The target is an insect acylphosphatase, a small enzyme that hydrolyzes acyl phosphates.

Target sequence: MSSSSSSEEGLVRVDFKVFGRVQGVFFRKFTQKEGRTLGLRGYCRNTSEGTVAGVLEGPIAKVEQMKGWLQTVGSPQSRIDRAEFSLATPIPDYSFKGLFGIERTL

The starting design was a helical minibinder of 79 residues.

Starting sequence: YKNYNAKEMYERLDEIESLIVDGKASEEDLAEYMYVGTRILKEQGDYDVIGDLKDVAEYLYRYGSDEVKEMAKQVLIEL

Predicted structure:
Amino acid sequence: MSSSSSSEEGLVRVDFKVFGRVQGVFFRKFTQKEGRTLGLRGYCRNTSEGTVAGVLEGPIAKVEQMKGWLQTVGSPQSRIDRAEFSLATPIPDYSFKGLFGIERTL
Amino acid sequence: YKNYNAKEMYERLDEIESLIVDGKASEEDLAEYMYVGTRILKEQGDYDVIGDLKDVAEYLYRYGSDEVKEMAKQVLIEL
């Protein structure tokens, strides 16, 4: 890691949960597309409560941009009532090796 | 429709979902989504697909050709 001016943006982790009409409207697939476009890692999944939850990992500027998308944009057929986010937590390395993904549960 | 194994079913589902997201899915793609999604429910016991499957079936029931509407109706009854 070089000087603070060149790599201060270290990685952060944010857990999220999105409430509204967000299941059955391809919200996870649109989330994956947006997360990958922003270069974020992490995942999203449907929950038994009818929400979409997941993890964002990346530079804080990109994570903040993704939080905005999750709060106001979503998939075309979705209705976002609100989104909850954890505090951004510094992390030393990504927990995920690949691109942003979708986690399916049984 | 093609006779997919389990891995191929999920790959095809993901492929059609990408077409939907890009606004490029045809009625035939959506009908195949219903077929594959139903197989995933029945053969894999994977209920995570239910919401998206219902959304596609409701769309096709309203706007699909006559044969596809009947297929969609049967899918909705089973959900």
């Amino acid at each position: 890691m070089s000087s603070s001016s060149s790599s201060e943006e270290g990685l952060v982790r944010v857990d999220f949960k999105v409430f509204g009409r967000v299941q059955g409207v391809f919200f996870r697939k649109f989330t994956q597309k947006e997360g990958r476009t922003l270069g974020l890692r992490g995942y999203c999944r449907n929950t038994s409560e009818g929400t979409v939850a997941g993890v964002l990992e990346g530079p804080i500027a990109k994570v903040e941009q993704m939080k905005g998308w999750l709060q106001t944009v979503g998939s075309p057929q979705s209705r976002i009532d609100r989104a909850e986010f954890s505090l951004a937590t510094p992390i030393p390395d990504y927990s995920f090796k690949g691109l942003f993904g979708i986690e399916r549960t049984l | 429709y093609k006779n997919y194994n389990a891995k191929e079913m999920y790959e095809r589902l993901d492929e059609i979902e990408s077409l939907i997201v890009d606004g490029k899915a045809s009625e035939e793609d959506l009908a195949e989504y219903m077929y594959v999604g139903t197989r995933i429910l029945k053969e894999q016991g994977d209920y995570d697909v239910i919401g998206d499957l219902k959304d596609v079936a409701e769309y096709l029931y309203r706007y699909g050709s006559d044969e596809v509407k009947e297929m969609a109706k049967q899918v909705l009854i089973e959900l």

The site comprised a target loop (Gly24, Val25, Phe26), the adjoining helix (Arg28, Lys29, Phe30, Gln32, Lys33), Asn46 on a strand, and a loop near the C-terminus (Ile102, Arg104, Thr105). It thus combined aromatic rings, exposed backbone and positive charge. The binder faced it mainly with helices 1 and 3, while its Tyr33, in helix 2, lay against the target's Phe26.

All structures and binding outcomes here were computed and would need testing at the bench. Each trial edited the baseline, the best design up to that point, and only an improvement replaced it. Edited residues are always the binder's, and the partners they touch are the target's.

## Trial 1

S18D/V21I changed helix 1, where Ser18 grazed the target's Lys29 and Val21 rested against Lys29, Phe30 and Lys33. Following these edits, the target was predicted to be bound less well than by the baseline. The variant could not be placed reliably, so no contacts explained the loss.

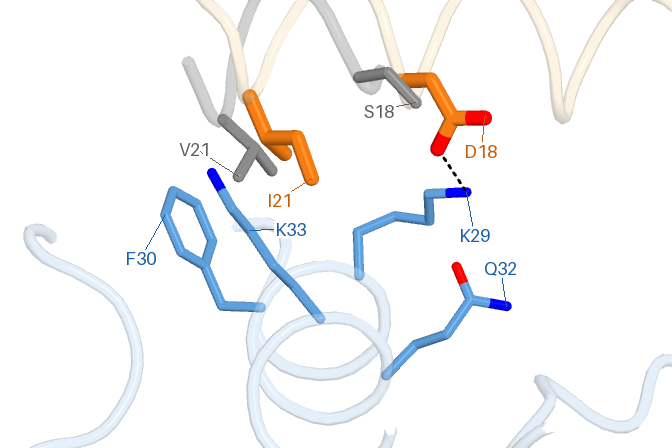
S18D/V21I beside the target's Lys29, Phe30 and Lys33, with old side chains in gray, new ones in orange and target residues in blue. Only one of the repeated predictions is pictured each time, with dashes for its possible hydrogen bonds; only those that persist from model to model count as bonds in the text.

## Trial 2

Y1M/M9L/S18D/D48S altered Tyr1 and Met9, neither in lasting contact with the target, along with Ser18 near Lys29 and Asp48, which formed salt bridges from helix 3 to Arg28 and Arg104. The predicted consequence was a gain in binding, and this became the baseline.

Asp18 paired with Lys29, Ser48 only brushed Arg28 and Asn46, and Met1 and Leu9 stayed clear. The new charge pair may have helped, though no edit was isolated. Asp48's salt bridges were apparently dispensable here.

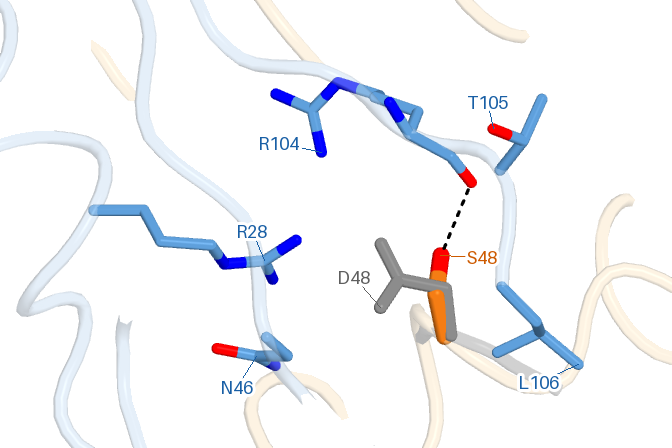
D48S near the target's Arg28, Asn46 and Arg104.

## Trial 3

E17N/D52R replaced two acids. Glu17, in helix 1, lay along the target's Phe26 and Lys29 and paired with Arg104. Asp52, in helix 3, touched Phe26, hydrogen-bonded to its backbone and paired with Arg28.

In this binder, the edits sharply reduced predicted binding, leaving no dependable model of the complex. Asparagine is shorter than glutamate and neutral, and arginine would probably repel Arg28.

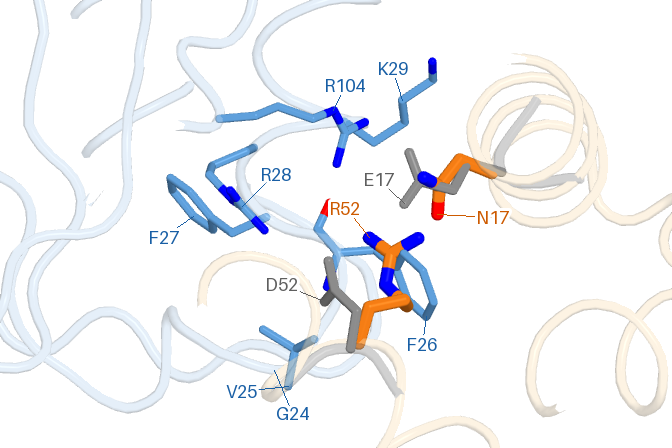
E17N/D52R, overlaid on the baseline's pose, near the target's Phe26, Arg28, Lys29 and Arg104.

## Trial 4

D14N/E17Q/D18E/V56L changed Asp14 and Glu17, both paired with the target's Arg104, Asp18, paired with Lys29, and Val56, which met Phe26 from helix 3. The variant was a much weaker predicted hit than the baseline, with no trustworthy placement. Amides keep an acid's shape but lose its charge, so Arg104 plausibly lost its partners, though the longer Glu18 and Leu56 could also have interfered.

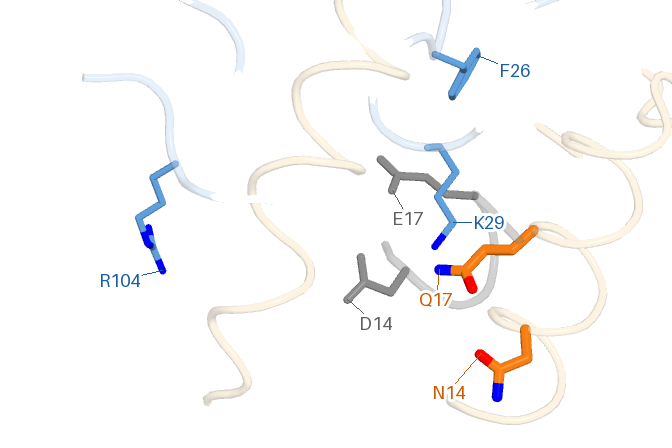
D14N/E17Q near the target's Phe26, Lys29 and Arg104.

## Trial 5

Y10R/D14V/D52K/V56K replaced Tyr10 and Asp14, both engaging the target's Arg104 from helix 1, and Asp52 and Val56, both against Phe26. After these edits, the target was expected to be bound far more poorly, and the binder's position was uncertain. Trading acids away while adding positive charge probably set the binder against an already basic surface.

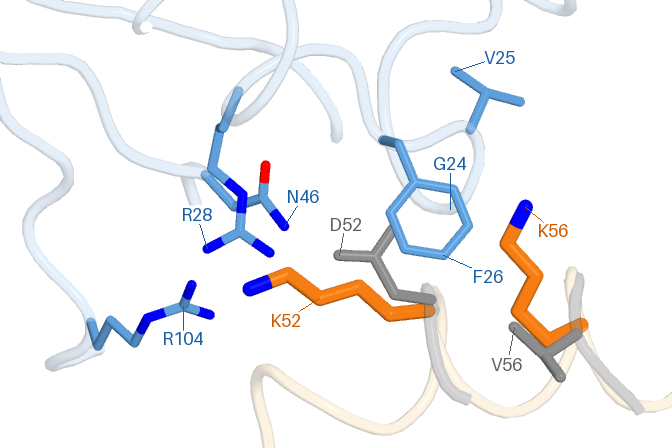
D52K/V56K, overlaid on the baseline's pose, near the target's Phe26 and Arg28.

## Trial 6

L13Y/D22M/D52N/D55E involved Leu13, which skimmed the target's Arg104, Asp22, paired with Lys33, Asp52, paired with Arg28, and Asp55, which lay against Gly24. The computed result was a large loss of binding, without a credible docked structure. Neither Met22 nor Asn52 could form a salt bridge, and tyrosine may have crowded position 13, but these effects could not be separated.

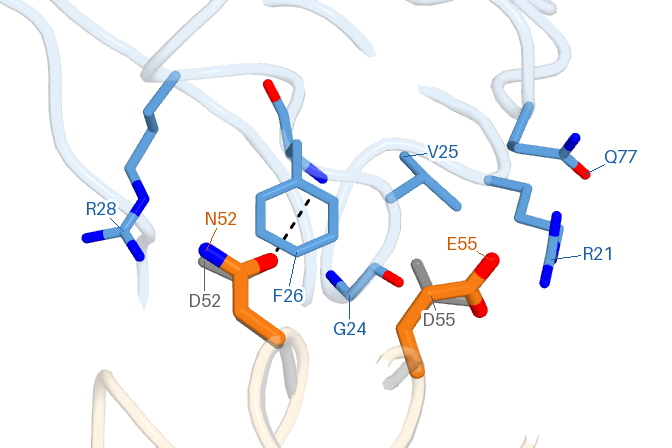
D52N/D55E near the target's Gly24, Phe26 and Arg28.

## Trial 7

Y10D/D22E/Q44Y/D55E changed Tyr10 against the target's Arg104, Asp22 opposite Lys33, Asp55 against Gly24, and Gln44, a helix 2 residue without a regular partner. Together they lowered predicted binding.

Asp10 paired with Arg104, Tyr44 grazed Leu106, and the binder's Asp14 gained a backbone hydrogen bond to Lys29. However, Glu22 only brushed Lys33, Glu55 only brushed Gly24 and Phe26, and the binder's Val21 lost Lys33. The longer acids may have fitted less snugly despite carrying the same charge.

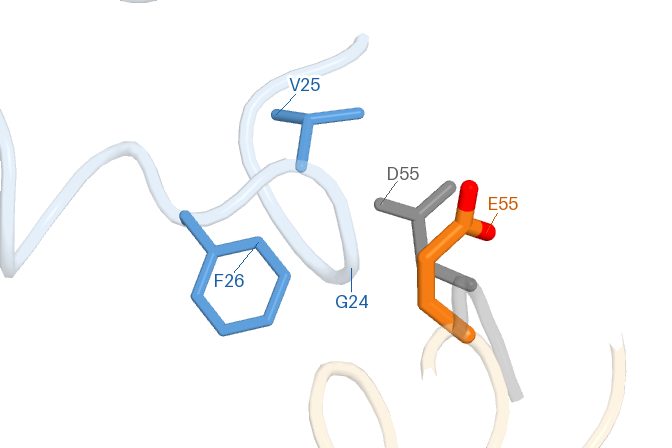
D55E beside the target's Gly24, Val25 and Phe26.

## Trial 8

E17Q/I20L altered neighbors on helix 1 that both touched the target's Phe26, with Glu17 also reaching Lys29 and Arg104. This binder was a far weaker computed hit, and its docking was unresolved. Losing the charge at position 17 was a likely cause, although leucine's different branching might also have disturbed the fit around Phe26.

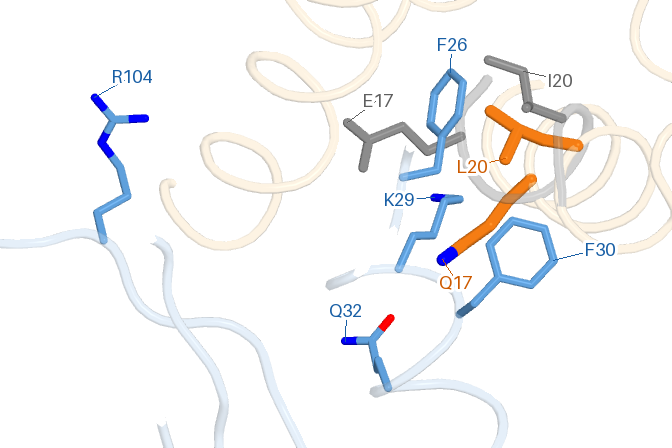
E17Q/I20L near the target's Phe26, Lys29 and Arg104.

## Trial 9

E17A/D46F replaced Glu17, the partner of the target's Phe26, Lys29 and Arg104, and Asp46, a loop residue at the fringe of Arg104. Following the edits, predicted binding was much worse than the baseline's, and no reliable arrangement emerged. Alanine offers neither glutamate's reach nor its charge, and both edits removed acids near Arg104.

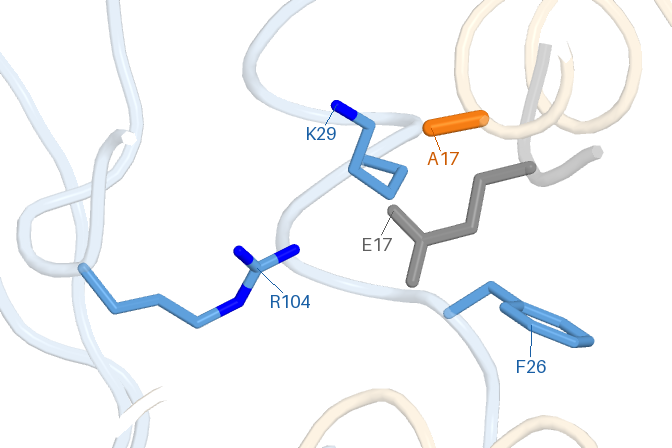
E17A near the target's Phe26, Lys29 and Arg104.

## Trial 10

L13S/E17D/D18I/V21S ran along helix 1. Leu13 grazed the target's Arg104, Glu17 paired with it, Asp18 paired with Lys29, and Val21 covered Lys29, Phe30 and Lys33. The predicted effect on complex formation was a heavy loss, with the binding geometry left in doubt. Asp17 kept the charge but may have fallen short of Arg104, while the other edits removed an acid and hydrophobic surface.

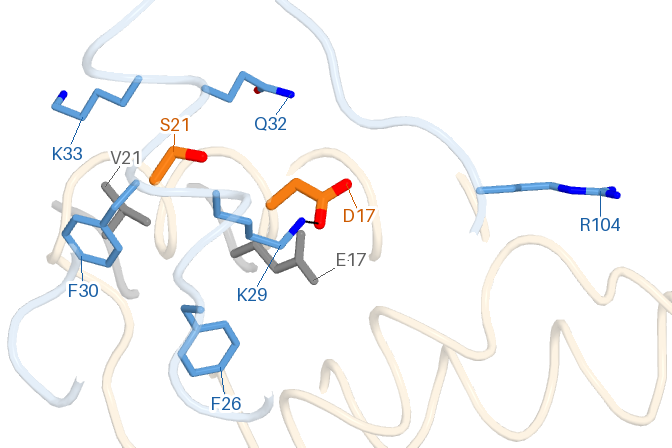
E17D/V21S near the target's Phe26, Lys29, Phe30, Lys33 and Arg104.

## Trial 11

S48Q/D52V changed helix 3, where Ser48 lightly met the target's Arg28 and Asn46, and Asp52 held Arg28 and the Phe26 backbone. In this binder, the pair greatly weakened modelled binding, and no convincing complex formed. Valine's side chain can make neither a salt bridge nor a hydrogen bond, and glutamine may have been too large at position 48.

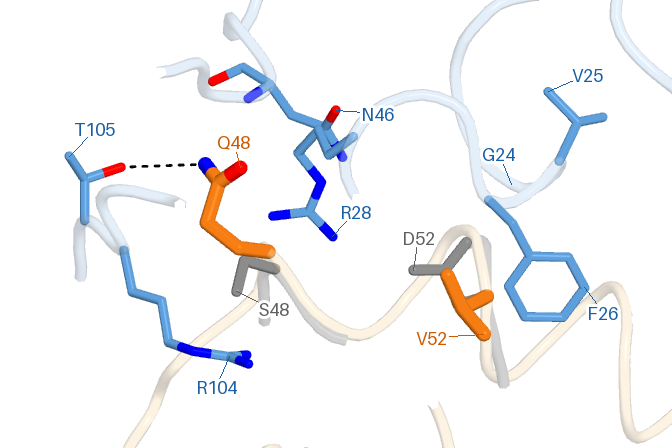
S48Q/D52V near the target's Phe26, Arg28 and Asn46.

## Trial 12

E17D/D46N/G51V/D52E altered Glu17 and Asp46 near the target's Arg104, Gly51 at the edge of Gly24, and Asp52 at Phe26 and Arg28. The variant was a much poorer predicted hit and could not be positioned with confidence. Positions 17 and 52 stayed acidic, hinting that length mattered too, but Val51 crowding the target's loop was another possible explanation.

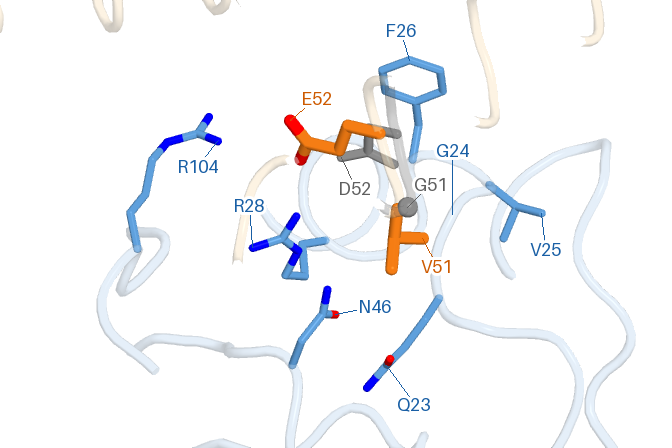
G51V/D52E, overlaid on the baseline's pose, near the target's Gly24, Phe26 and Arg28.

## Trial 13

D46S/Y47K changed Asp46, in slight contact with the target's Arg104, and Tyr47, which began helix 3 and had no consistent partner. With these edits, the target was predicted to be bound more weakly.

Ser46 hydrogen-bonded to Arg104's backbone, Lys47 found no partner, and the binder's Val21 lost Lys33. The shift toward positive charge may have outweighed the new bond.

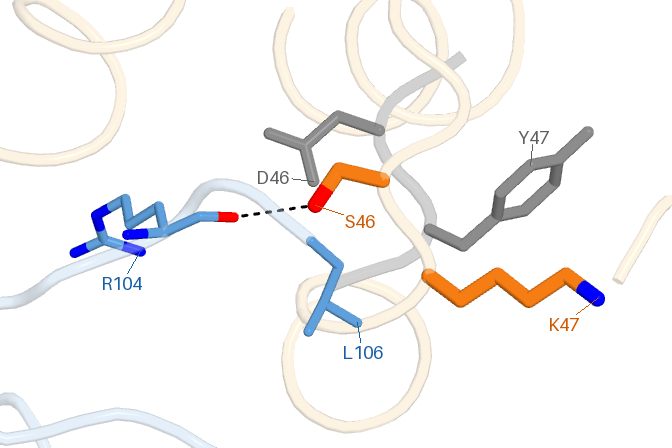
D46S/Y47K near the target's Arg104 and Leu106.

## Trial 14

Y10F/D52S removed the hydroxyl of Tyr10, which leaned on the target's Arg104, and shortened Asp52, which gripped Phe26 and Arg28. The computed consequence was a loss of binding.

Phe10 no longer held the target, and Ser52 only grazed Phe26 and Arg28. The complex survived with serine, but the missing salt bridge and backbone hydrogen bond probably cost it.

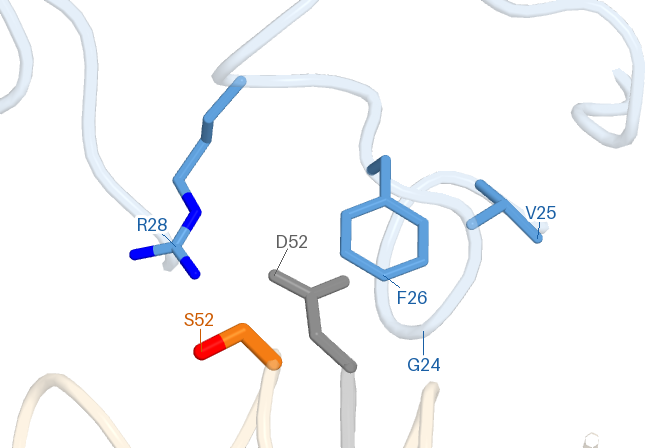
D52S beside the target's Gly24, Val25, Phe26 and Arg28.

## Trial 15

D14S/Y47E replaced Asp14, paired with the target's Arg104, and Tyr47, which lay outside the regular contacts. The edits cut predicted binding severely, leaving the placement unclear. Net charge was unchanged, so an acid's location may have mattered more than the total. Alternatively, Tyr47 may have supported the binder's own fold.

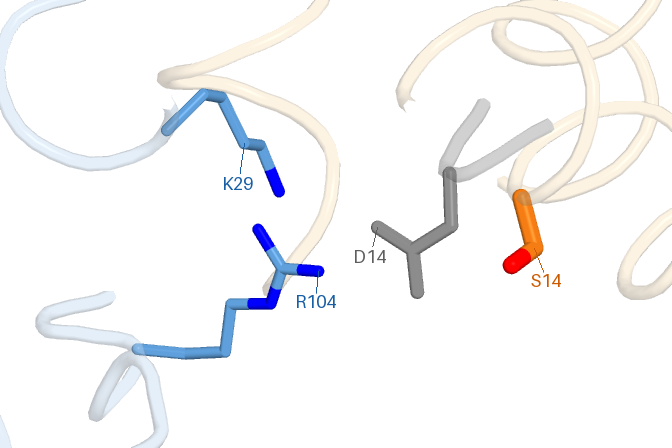
D14S near the target's Lys29 and Arg104.

## Trial 16

E17A/V21D changed Glu17, which spanned the target's Phe26, Lys29 and Arg104, and Val21, which sat against Phe30 between Lys29 and Lys33. The resulting binder was a far weaker predicted hit, with no well-defined complex. Besides losing Glu17, it put a charge where a hydrocarbon had covered Phe30, a cost the nearby lysines may not have repaid.

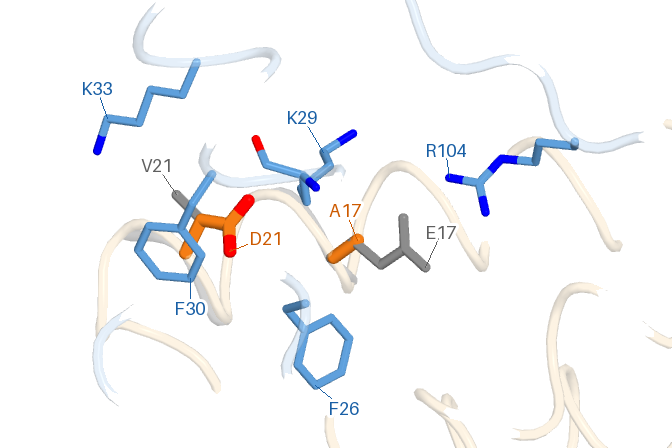
E17A/V21D, overlaid on the baseline's pose, near the target's Phe26, Lys29, Phe30 and Lys33.

## Trial 17

L13I/D55T altered Leu13, which skimmed the target's Arg104, and Asp55, which rested on Gly24. Following these edits, the target was predicted to be bound far better, and the variant became the baseline.

Ile13 still only grazed Arg104, while Thr55 hydrogen-bonded to Gly24's backbone. The binder's Val21 lost Lys33. Glycine leaves its backbone accessible to a short hydroxyl side chain, making Thr55 the likelier contributor, although it was not tested alone.

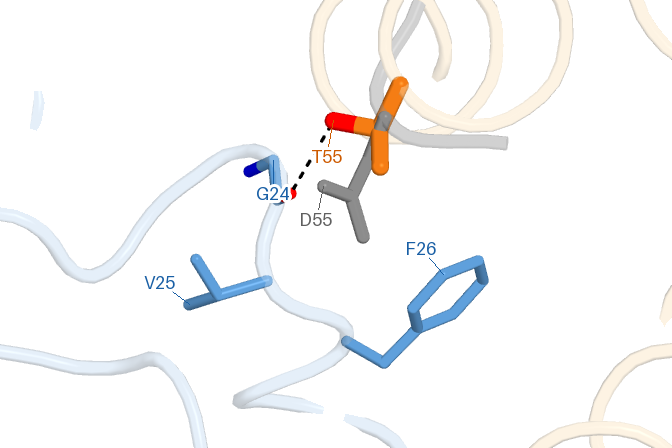
D55T beside the target's Gly24, Val25 and Phe26.

## Trial 18

Y10D/V21I replaced Tyr10, against the target's Arg104, and Val21, now touching just Lys29 and Phe30. The predicted effect was a gain in binding, and both edits joined the baseline.

Ile21 regained Lys33, plausibly through its extra carbon, while Asp10 only brushed Arg104. The binder's Asp46 settled against Arg104, and Asp14 lost its salt bridge there. Both edits had appeared in losing combinations, in trials 1 and 7, so their value seemed to depend on the surrounding sequence.

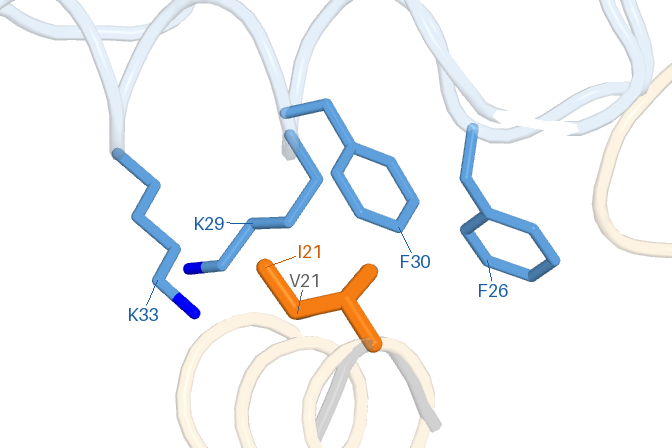
V21I beside the target's Lys29, Phe30 and Lys33.

## Trial 19

E17L/I20M changed Glu17 and Ile20, both against the target's Phe26, with Glu17 also touching Lys29 and pairing with Arg104. In this binder, they strongly reduced predicted binding.

Leu17 still touched Phe26 and Lys29, and Met20 touched Phe26, but the salt bridge was gone. The binder's Ile40 gained Arg104 and Thr55 gained Phe26, while Tyr33 lost Phe26 and Asp52 lost Gly24. Hydrophobic contact apparently could not replace Glu17's charge, though methionine may have shared the blame.

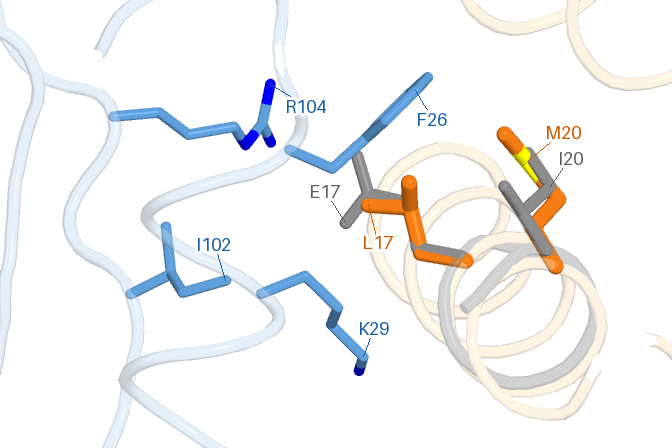
E17L/I20M near the target's Phe26, Lys29 and Arg104.

## What the target wants

The best design overall came from trial 18 and carried Y1M/M9L/Y10D/L13I/S18D/V21I/D48S/D55T. Its interface was modelled with confidence, and its predicted binding far exceeded the starting design's.

Final sequence: MKNYNAKELDERIDEIEDLIIDGKASEEDLAEYMYVGTRILKEQGDYSVIGDLKTVAEYLYRYGSDEVKEMAKQVLIEL

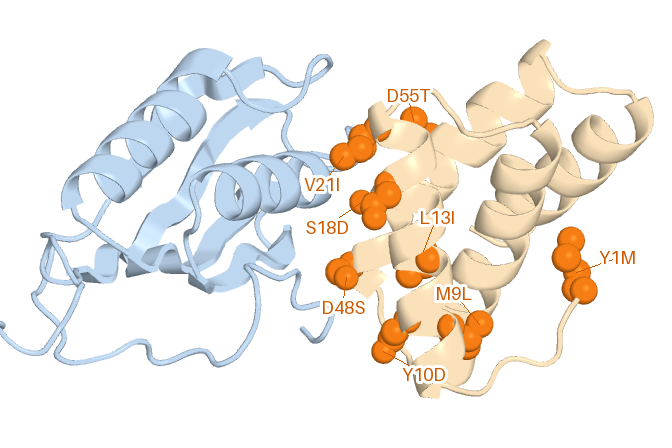
The final complex, with the target in pale blue, the binder in pale orange and side chains that differ from the start as orange spheres.

The predictions favored well-placed acids facing the target's basic residues. In the final model, the binder's Glu17 paired with Arg104, Asp52 with Arg28, Asp14 and Asp18 with Lys29, and Asp22 with Lys33. Every variant that replaced Glu17, Asp52 or Asp14 fared worse, though always alongside other edits.

They also favored hydrophobic cover for the aromatic rings, with the binder's Ile20, Tyr33 and Val56 around the target's Phe26, and Ile21 against Phe30 and the neighboring lysines. Short polar side chains suited the exposed backbone: the binder's Thr55 bonded to Gly24, and Asp52 to Gly24, Val25 and Phe26. Its Ser48 ultimately hydrogen-bonded to Arg28, Asn46 and Arg104, with Asp46 also resting against Arg104.

The predictions argued against adding positive charge to this face, neutralizing or resizing the acids at binder positions 17 and 52, and making position 21 polar.